Interviewer: The binder covers a mostly helical surface of a MarR-family DNA-binding transcriptional regulator from Pseudomonadota, where leucines and aromatic rings lie among charged side chains.

The target sequence is: MCDDALTKRDYERLSHFRYQLRCFLRASEDICQQHGLTALQYQLLLHLKGFAEREWATVGELAERLQAKHHGTVMLVDRCAQLGLVERRPGRHDRRRSEVHLLPKGNRLVEKIAGLHQPELRHLQEEFQLPGWPEVAKRHDD

The starting 66-residue minibinder is: MTRRQKRAVARFLRRNLDRLPPELRPIARALLGRAGDDPSDLIVEFLVSFIEVFFGPSALREVLSQ

In silico complex, binder last:
Amino acid sequence: MCDDALTKRDYERLSHFRYQLRCFLRASEDICQQHGLTALQYQLLLHLKGFAEREWATVGELAERLQAKHHGTVMLVDRCAQLGLVERRPGRHDRRRSEVHLLPKGNRLVEKIAGLHQPELRHLQEEFQLPGWPEVAKRHDD
Amino acid sequence: MTRRQKRAVARFLRRNLDRLPPELRPIARALLGRAGDDPSDLIVEFLVSFIEVFFGPSALREVLSQ
């Protein structure tokens, strides 16, 4: 394996992979902007909806998932709350740890935006995981 | 890239799946499935590309400095 030099075709596959990742990110930003959200606001809502076995999270948990500082996540939560997408509630078991809950408006937006991502995600998955990882790269070589 | 670095790249992505946007986790899992325990040079470059795009160059530098 360490003696296997990458071929010209391997570099073509890598170049295409990086291009497709950037295309996905741009498409995601455009979809979010068309619905009045930044990509980061959408990601916060998506993580919040996606927590296993509950539909709320603490600011600390959201910051961890977003790979962001706590203060910046507080600001992001507050902006989403101003938009009517989430709300902070006192914790049921620890009132010192507020819970961020997804509101109906926020849930509807996440579902709509996630739905608009599906063709882009399917395209990306088909390029890189369906039968023949090389088949995706071969289609581009054609 | 050393064998240790290649495994560190795969390990980093494996340990940080829940820090990805949830919609991207299946793609990351598919890449990791192809990597296995001793990833090839090609699959490592795919993992490196994915990490750089979604975690940034600083995270990649830190992984490769091990």

What is our evidence?

Designer: Every structure and binding outcome here is computed rather than measured.

Interviewer: Does D18→G reduce the binder's hold on the target?

Designer: Yes, the predicted hold is reduced. In the binder's first helix, D18 rests against target R65 and makes a backbone hydrogen bond to it. Glycine only grazes R65, suggesting that a side chain is useful here. The starting design remains the current lead.

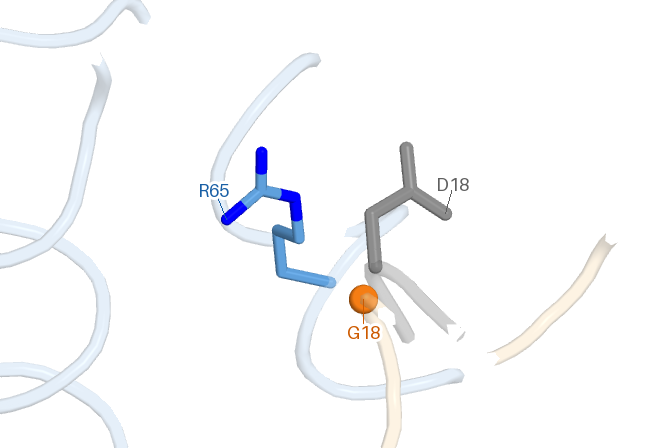
D18→G beside target R65, with the old side chain gray, the new residue orange and the target blue. Each close-up shows one of several predicted models, with close polar atoms joined by dashes; a bond that most other predictions lack is treated as absent in the text.

Interviewer: Does the F46→Y/S49→I mutant hold on more tightly?

Designer: Yes, by prediction, and it becomes the current lead. Both positions sit in the third helix. Tyrosine keeps target L14 and F17 but loses R13 and W133. Isoleucine gives up serine's hydrogen bond to target R18, still touches F17 and R18, and adds L14. Fuller hydrophobic packing may explain the gain, though neither mutation can be credited alone.

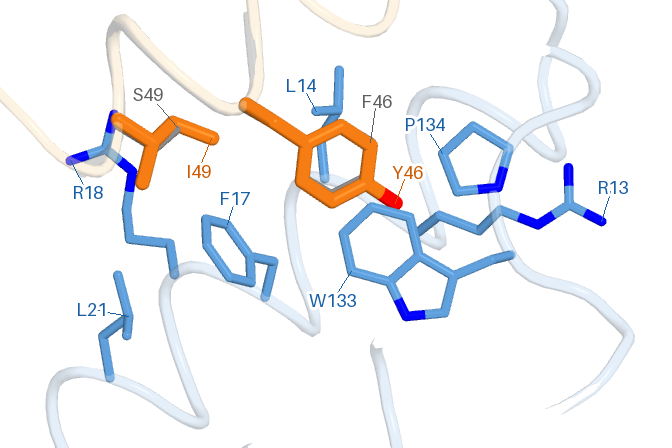
F46→Y/S49→I among target R13, L14, F17, R18 and W133.

Interviewer: Is A30→R worse at binding than the current lead?

Designer: No, they're predicted to be comparable. This second-helix alanine has no consistent partner, while arginine reaches target W133. The extra contact brings no evident benefit, so alanine stays.

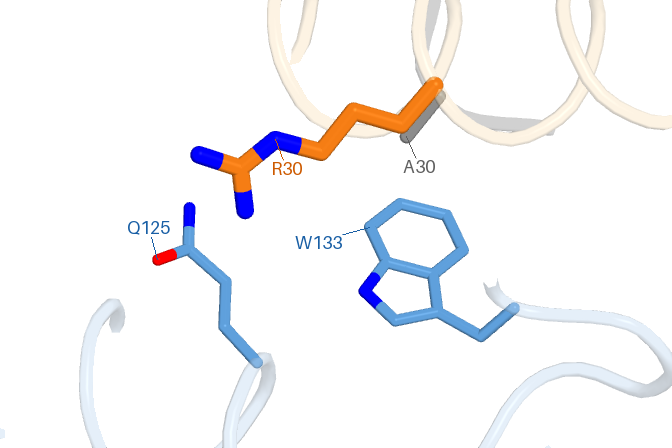
A30→R near target Q125 and W133.

Interviewer: What is the expected effect of D18→K/E23→D?

Designer: Essentially none is expected, and the pair is left behind. Lysine still leans on target R65, without the salt bridge that D18 makes in the current lead. In the second helix, shortening E23 loses target H117 and a hydrogen bond to target Y42, while keeping L46 and L121. Neither polar bond appears essential.

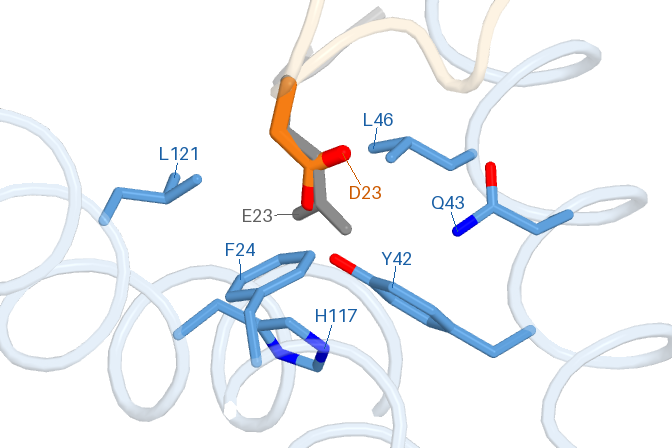
E23→D with target Y42, L46, H117 and L121.

Interviewer: Does P22→I bind more tightly than the current lead?

Designer: No, modelled binding is far weaker, so proline stays. In the second helix, P22 fits against target L46 and H47. Isoleucine keeps only L46, and binder E23 loses its own contact with that leucine. Proline's compact ring and restricted backbone may position this whole segment.

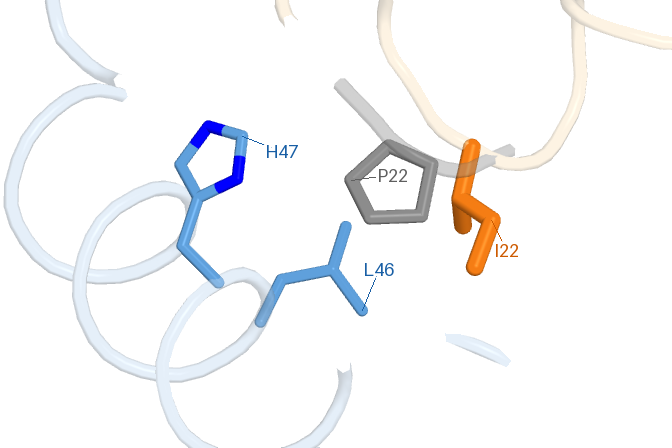
P22→I beside target L46 and H47.

Interviewer: By your best estimate, does I49→V strengthen, weaken or preserve binding?

Designer: It preserves binding, by prediction. Valine, one carbon smaller, loses target L14 but still meets F17 and R18. A smaller hydrophobic side chain seems sufficient, although the current lead keeps isoleucine.

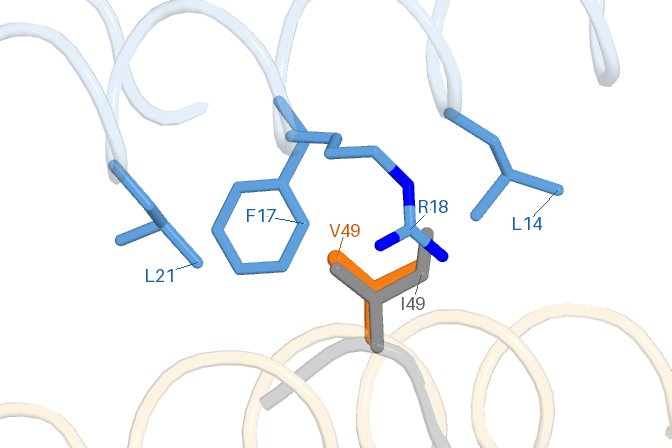
I49→V with target L14, F17, R18 and L21.

Interviewer: Does Y46→K loosen the hold?

Designer: No, the computed hold is about the same. Tyrosine touches target L14 and F17, and lysine only F17, while binder L31 shifts from target W133 to F17. Lysine's long carbon chain may partly substitute for the ring. Tyrosine is retained.

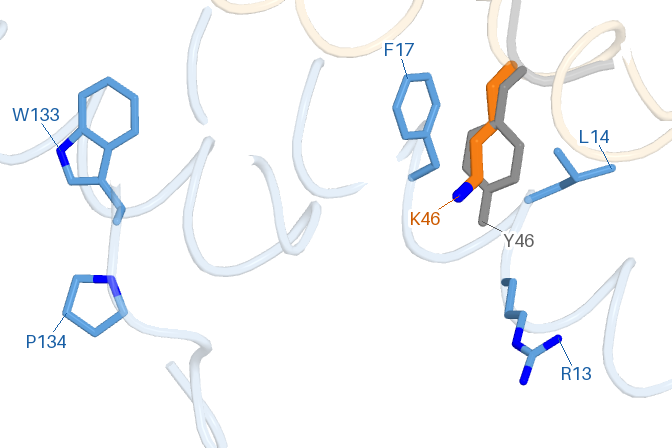
Y46→K near target R13, L14, F17 and W133.

Interviewer: Does the I49→K mutant grip more tightly?

Designer: Seemingly not; its predicted grip loosens greatly, and it is dropped. Isoleucine lies against target L14, F17 and R18, but the mutant cannot be placed reliably, so its contacts are unknown. A positive charge may be poorly tolerated between hydrophobic residues and an arginine.

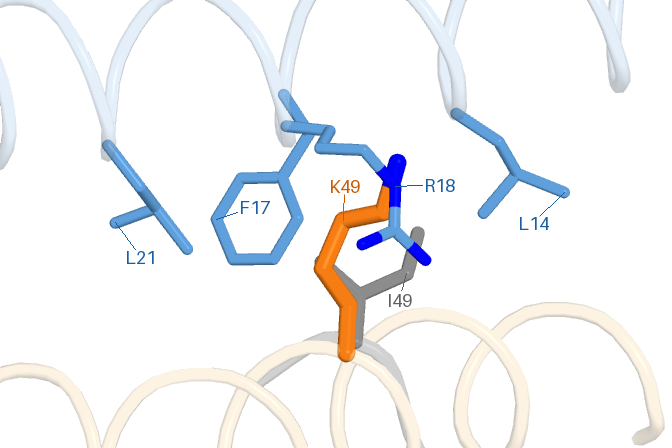
I49→K laid onto the current lead's pose, with target L14, F17, R18 and L21.

Interviewer: Is D18→S/F54→Y worse than the current lead?

Designer: Yes, its predicted binding is worse, and neither mutation is kept. Serine loses the salt bridge to target R65 and scarcely reaches it. In the third helix, F54 contacts target L21 and L25, whereas tyrosine trades L21 for a hydrogen bond to target Q43. Either loss could be responsible.

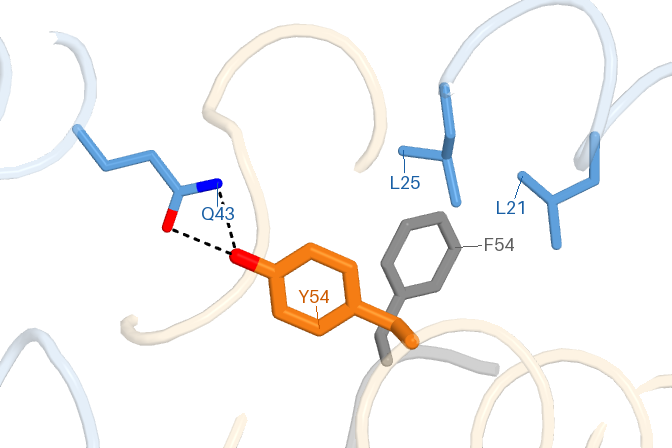
F54→Y with target L21, L25 and Q43.

Interviewer: What should we expect from F55→T?

Designer: It is expected to diminish binding. This third-helix phenylalanine lies against target Q67, while threonine finds no lasting contact. A broad ring can pack against even a polar side chain, and threonine is probably too short to do so here. F55 stays.

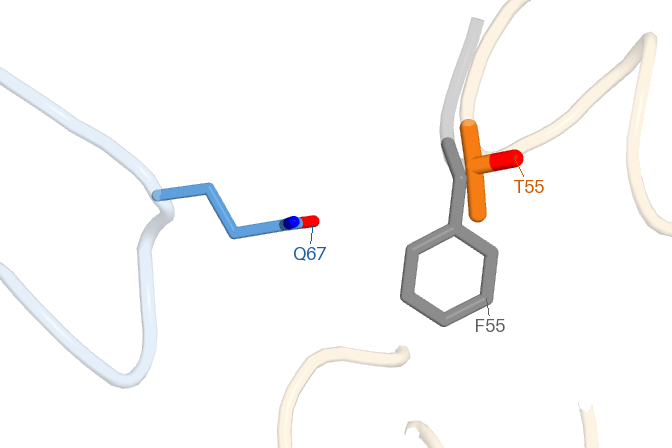
F55→T beside target Q67.

Interviewer: Does L42→Y/Y46→R bind the target more tightly?

Designer: No, predicted binding is much weaker, and the pair is discarded. In the current lead's third helix, L42 nestles among target L6, D10 and L14, while Y46 covers target L14 and F17. The mutant has no trustworthy placement. Crowding by the new tyrosine or the added charge could be at fault, but the two cannot be separated.

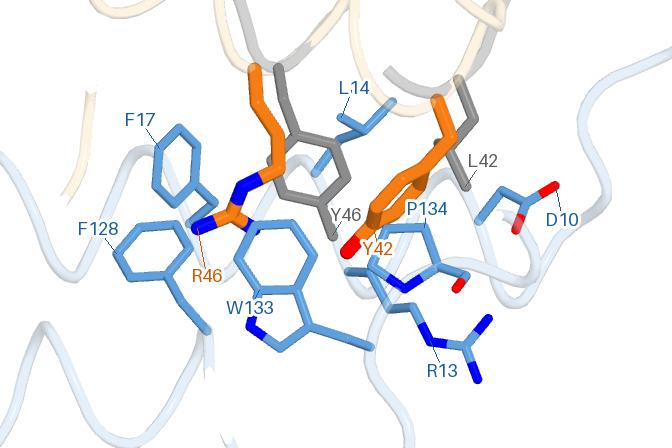
L42→Y/Y46→R laid onto the current lead's pose, with target D10, R13, L14 and F17.

Interviewer: Would D18→Q/E52→D strengthen, weaken or preserve binding?

Designer: It preserves it, by this computed estimate. Glutamine loses the salt bridge to target R65 but stays in contact, as lysine does. In the third helix, aspartate maintains the salt bridge that E52 makes with target R18, so either acid seems to reach. The current lead is unchanged.

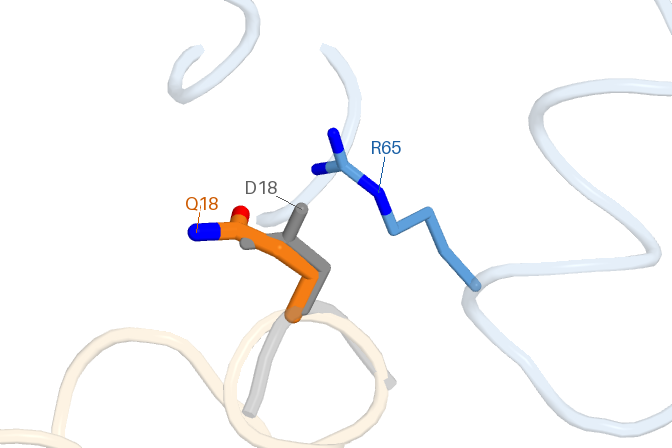
D18→Q beside target R65.

Interviewer: Does D18→G/F50→M reduce the hold?

Designer: Yes, the modelled hold is reduced, so neither is carried forward. Glycine offers target R65 only a backbone hydrogen bond, in place of packing and a salt bridge. In the third helix, methionine settles against target F17 and L21, which F50 merely brushes, while binder V53 loses target L21. Glycine alone is unfavorable in the starting design, making it the likelier cause, but methionine's own effect is unknown.

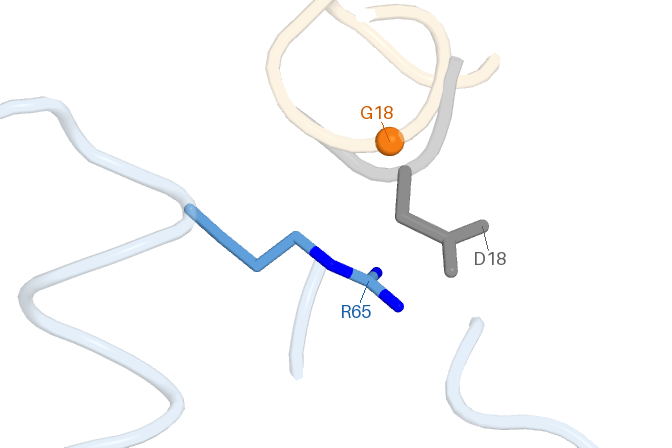
D18→G next to target R65.

Interviewer: Does the D41→T mutant hold on more tightly?

Designer: Seemingly yes; its predicted binding improves, making it the current lead. In the third helix, D41 hardly touches the target's loop residues D4 and L6. Threonine packs against both and hydrogen-bonds to the side chain and backbone of D4. Replacing an acid that faces another acid with a hydroxyl donor plausibly turns repulsion into attraction.

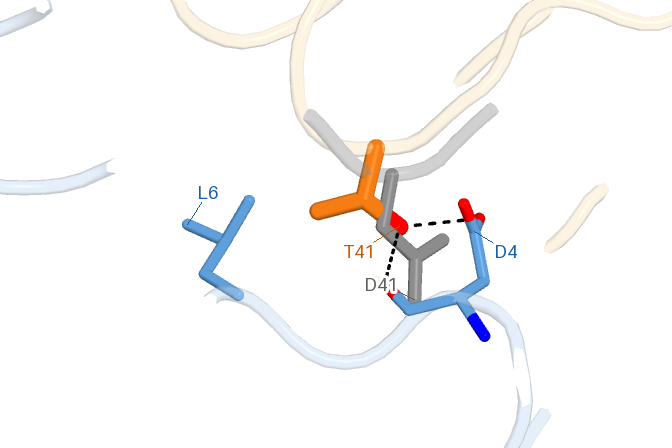
D41→T with target D4 and L6.

Interviewer: Is R19→S worse at binding than this new lead?

Designer: No, the predictions are comparable. In the first helix, R19 forms a salt bridge with target E64 and hydrogen-bonds to target Q67. Serine bonds to the backbone of E64 instead and still touches and bonds to Q67, which may compensate. Arginine stays.

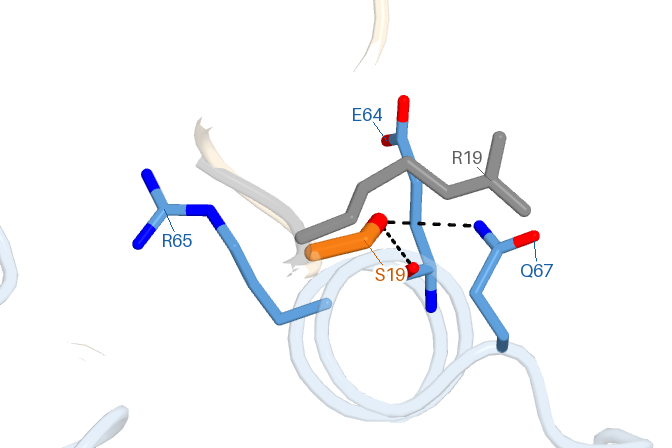
R19→S near target E64, R65 and Q67.

Interviewer: What is the expected effect of L17→I/P22→I?

Designer: It is expected to diminish binding sharply, and is not kept. Position 17, in the first helix, has no stable target contact with either residue. Isoleucine at 22 only skims target Q43, L46 and H47, where proline sits against the latter two. Binder D18 and R19 also lose their salt bridges. Since P22→I alone is very damaging, it is the likely cause.

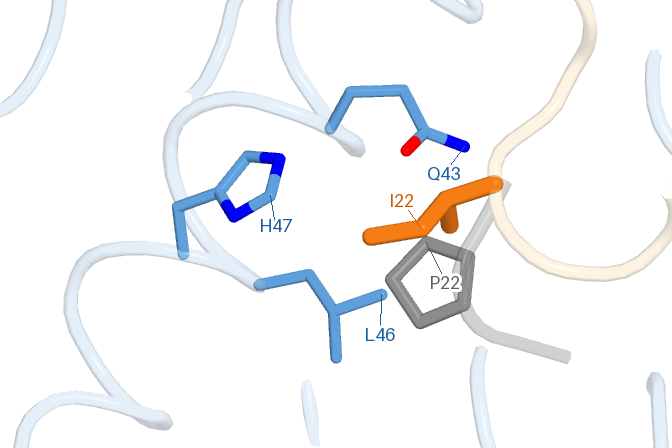
P22→I with target Q43, L46 and H47.

Interviewer: Which design comes out best overall?

Designer: The one carrying D41→T/F46→Y/S49→I. It is predicted to bind far better than the start, with a confidently modelled interface.

Its sequence is: MTRRQKRAVARFLRRNLDRLPPELRPIARALLGRAGDDPSTLIVEYLVIFIEVFFGPSALREVLSQ

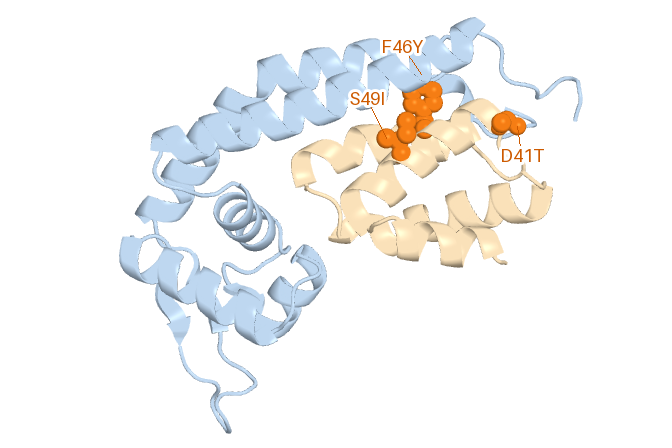
The final complex, with the target pale blue, the binder pale orange and the side chains from D41→T/F46→Y/S49→I as orange spheres.

Interviewer: What does this target want from a binder?

Designer: The predictions favor a broad hydrophobic core. Binder L42, Y46, I49, F50, V53 and F54 cover the target's helical stretch around L14, F17, L21 and L25, while binder L24, I27 and L31 extend the packing to target F24, L124, F128 and W133. Position 49 suits isoleucine or valine, and position 46 tolerates lysine as well as tyrosine.

Around that core, they favor proline at 22 against target L46 and H47, threonine at 41 bonding to target D4, an acid at 52 facing target R18, and phenylalanine at 55 against target Q67. At 18, reaching target R65 seems to matter more than charge, although that inference rests partly on paired mutations.

They disfavor glycine at 18, isoleucine at 22, lysine at 49 and threonine at 55, along with the combinations L42→Y/Y46→R and D18→S/F54→Y. An added contact, as with arginine at 30, does not by itself improve predicted binding.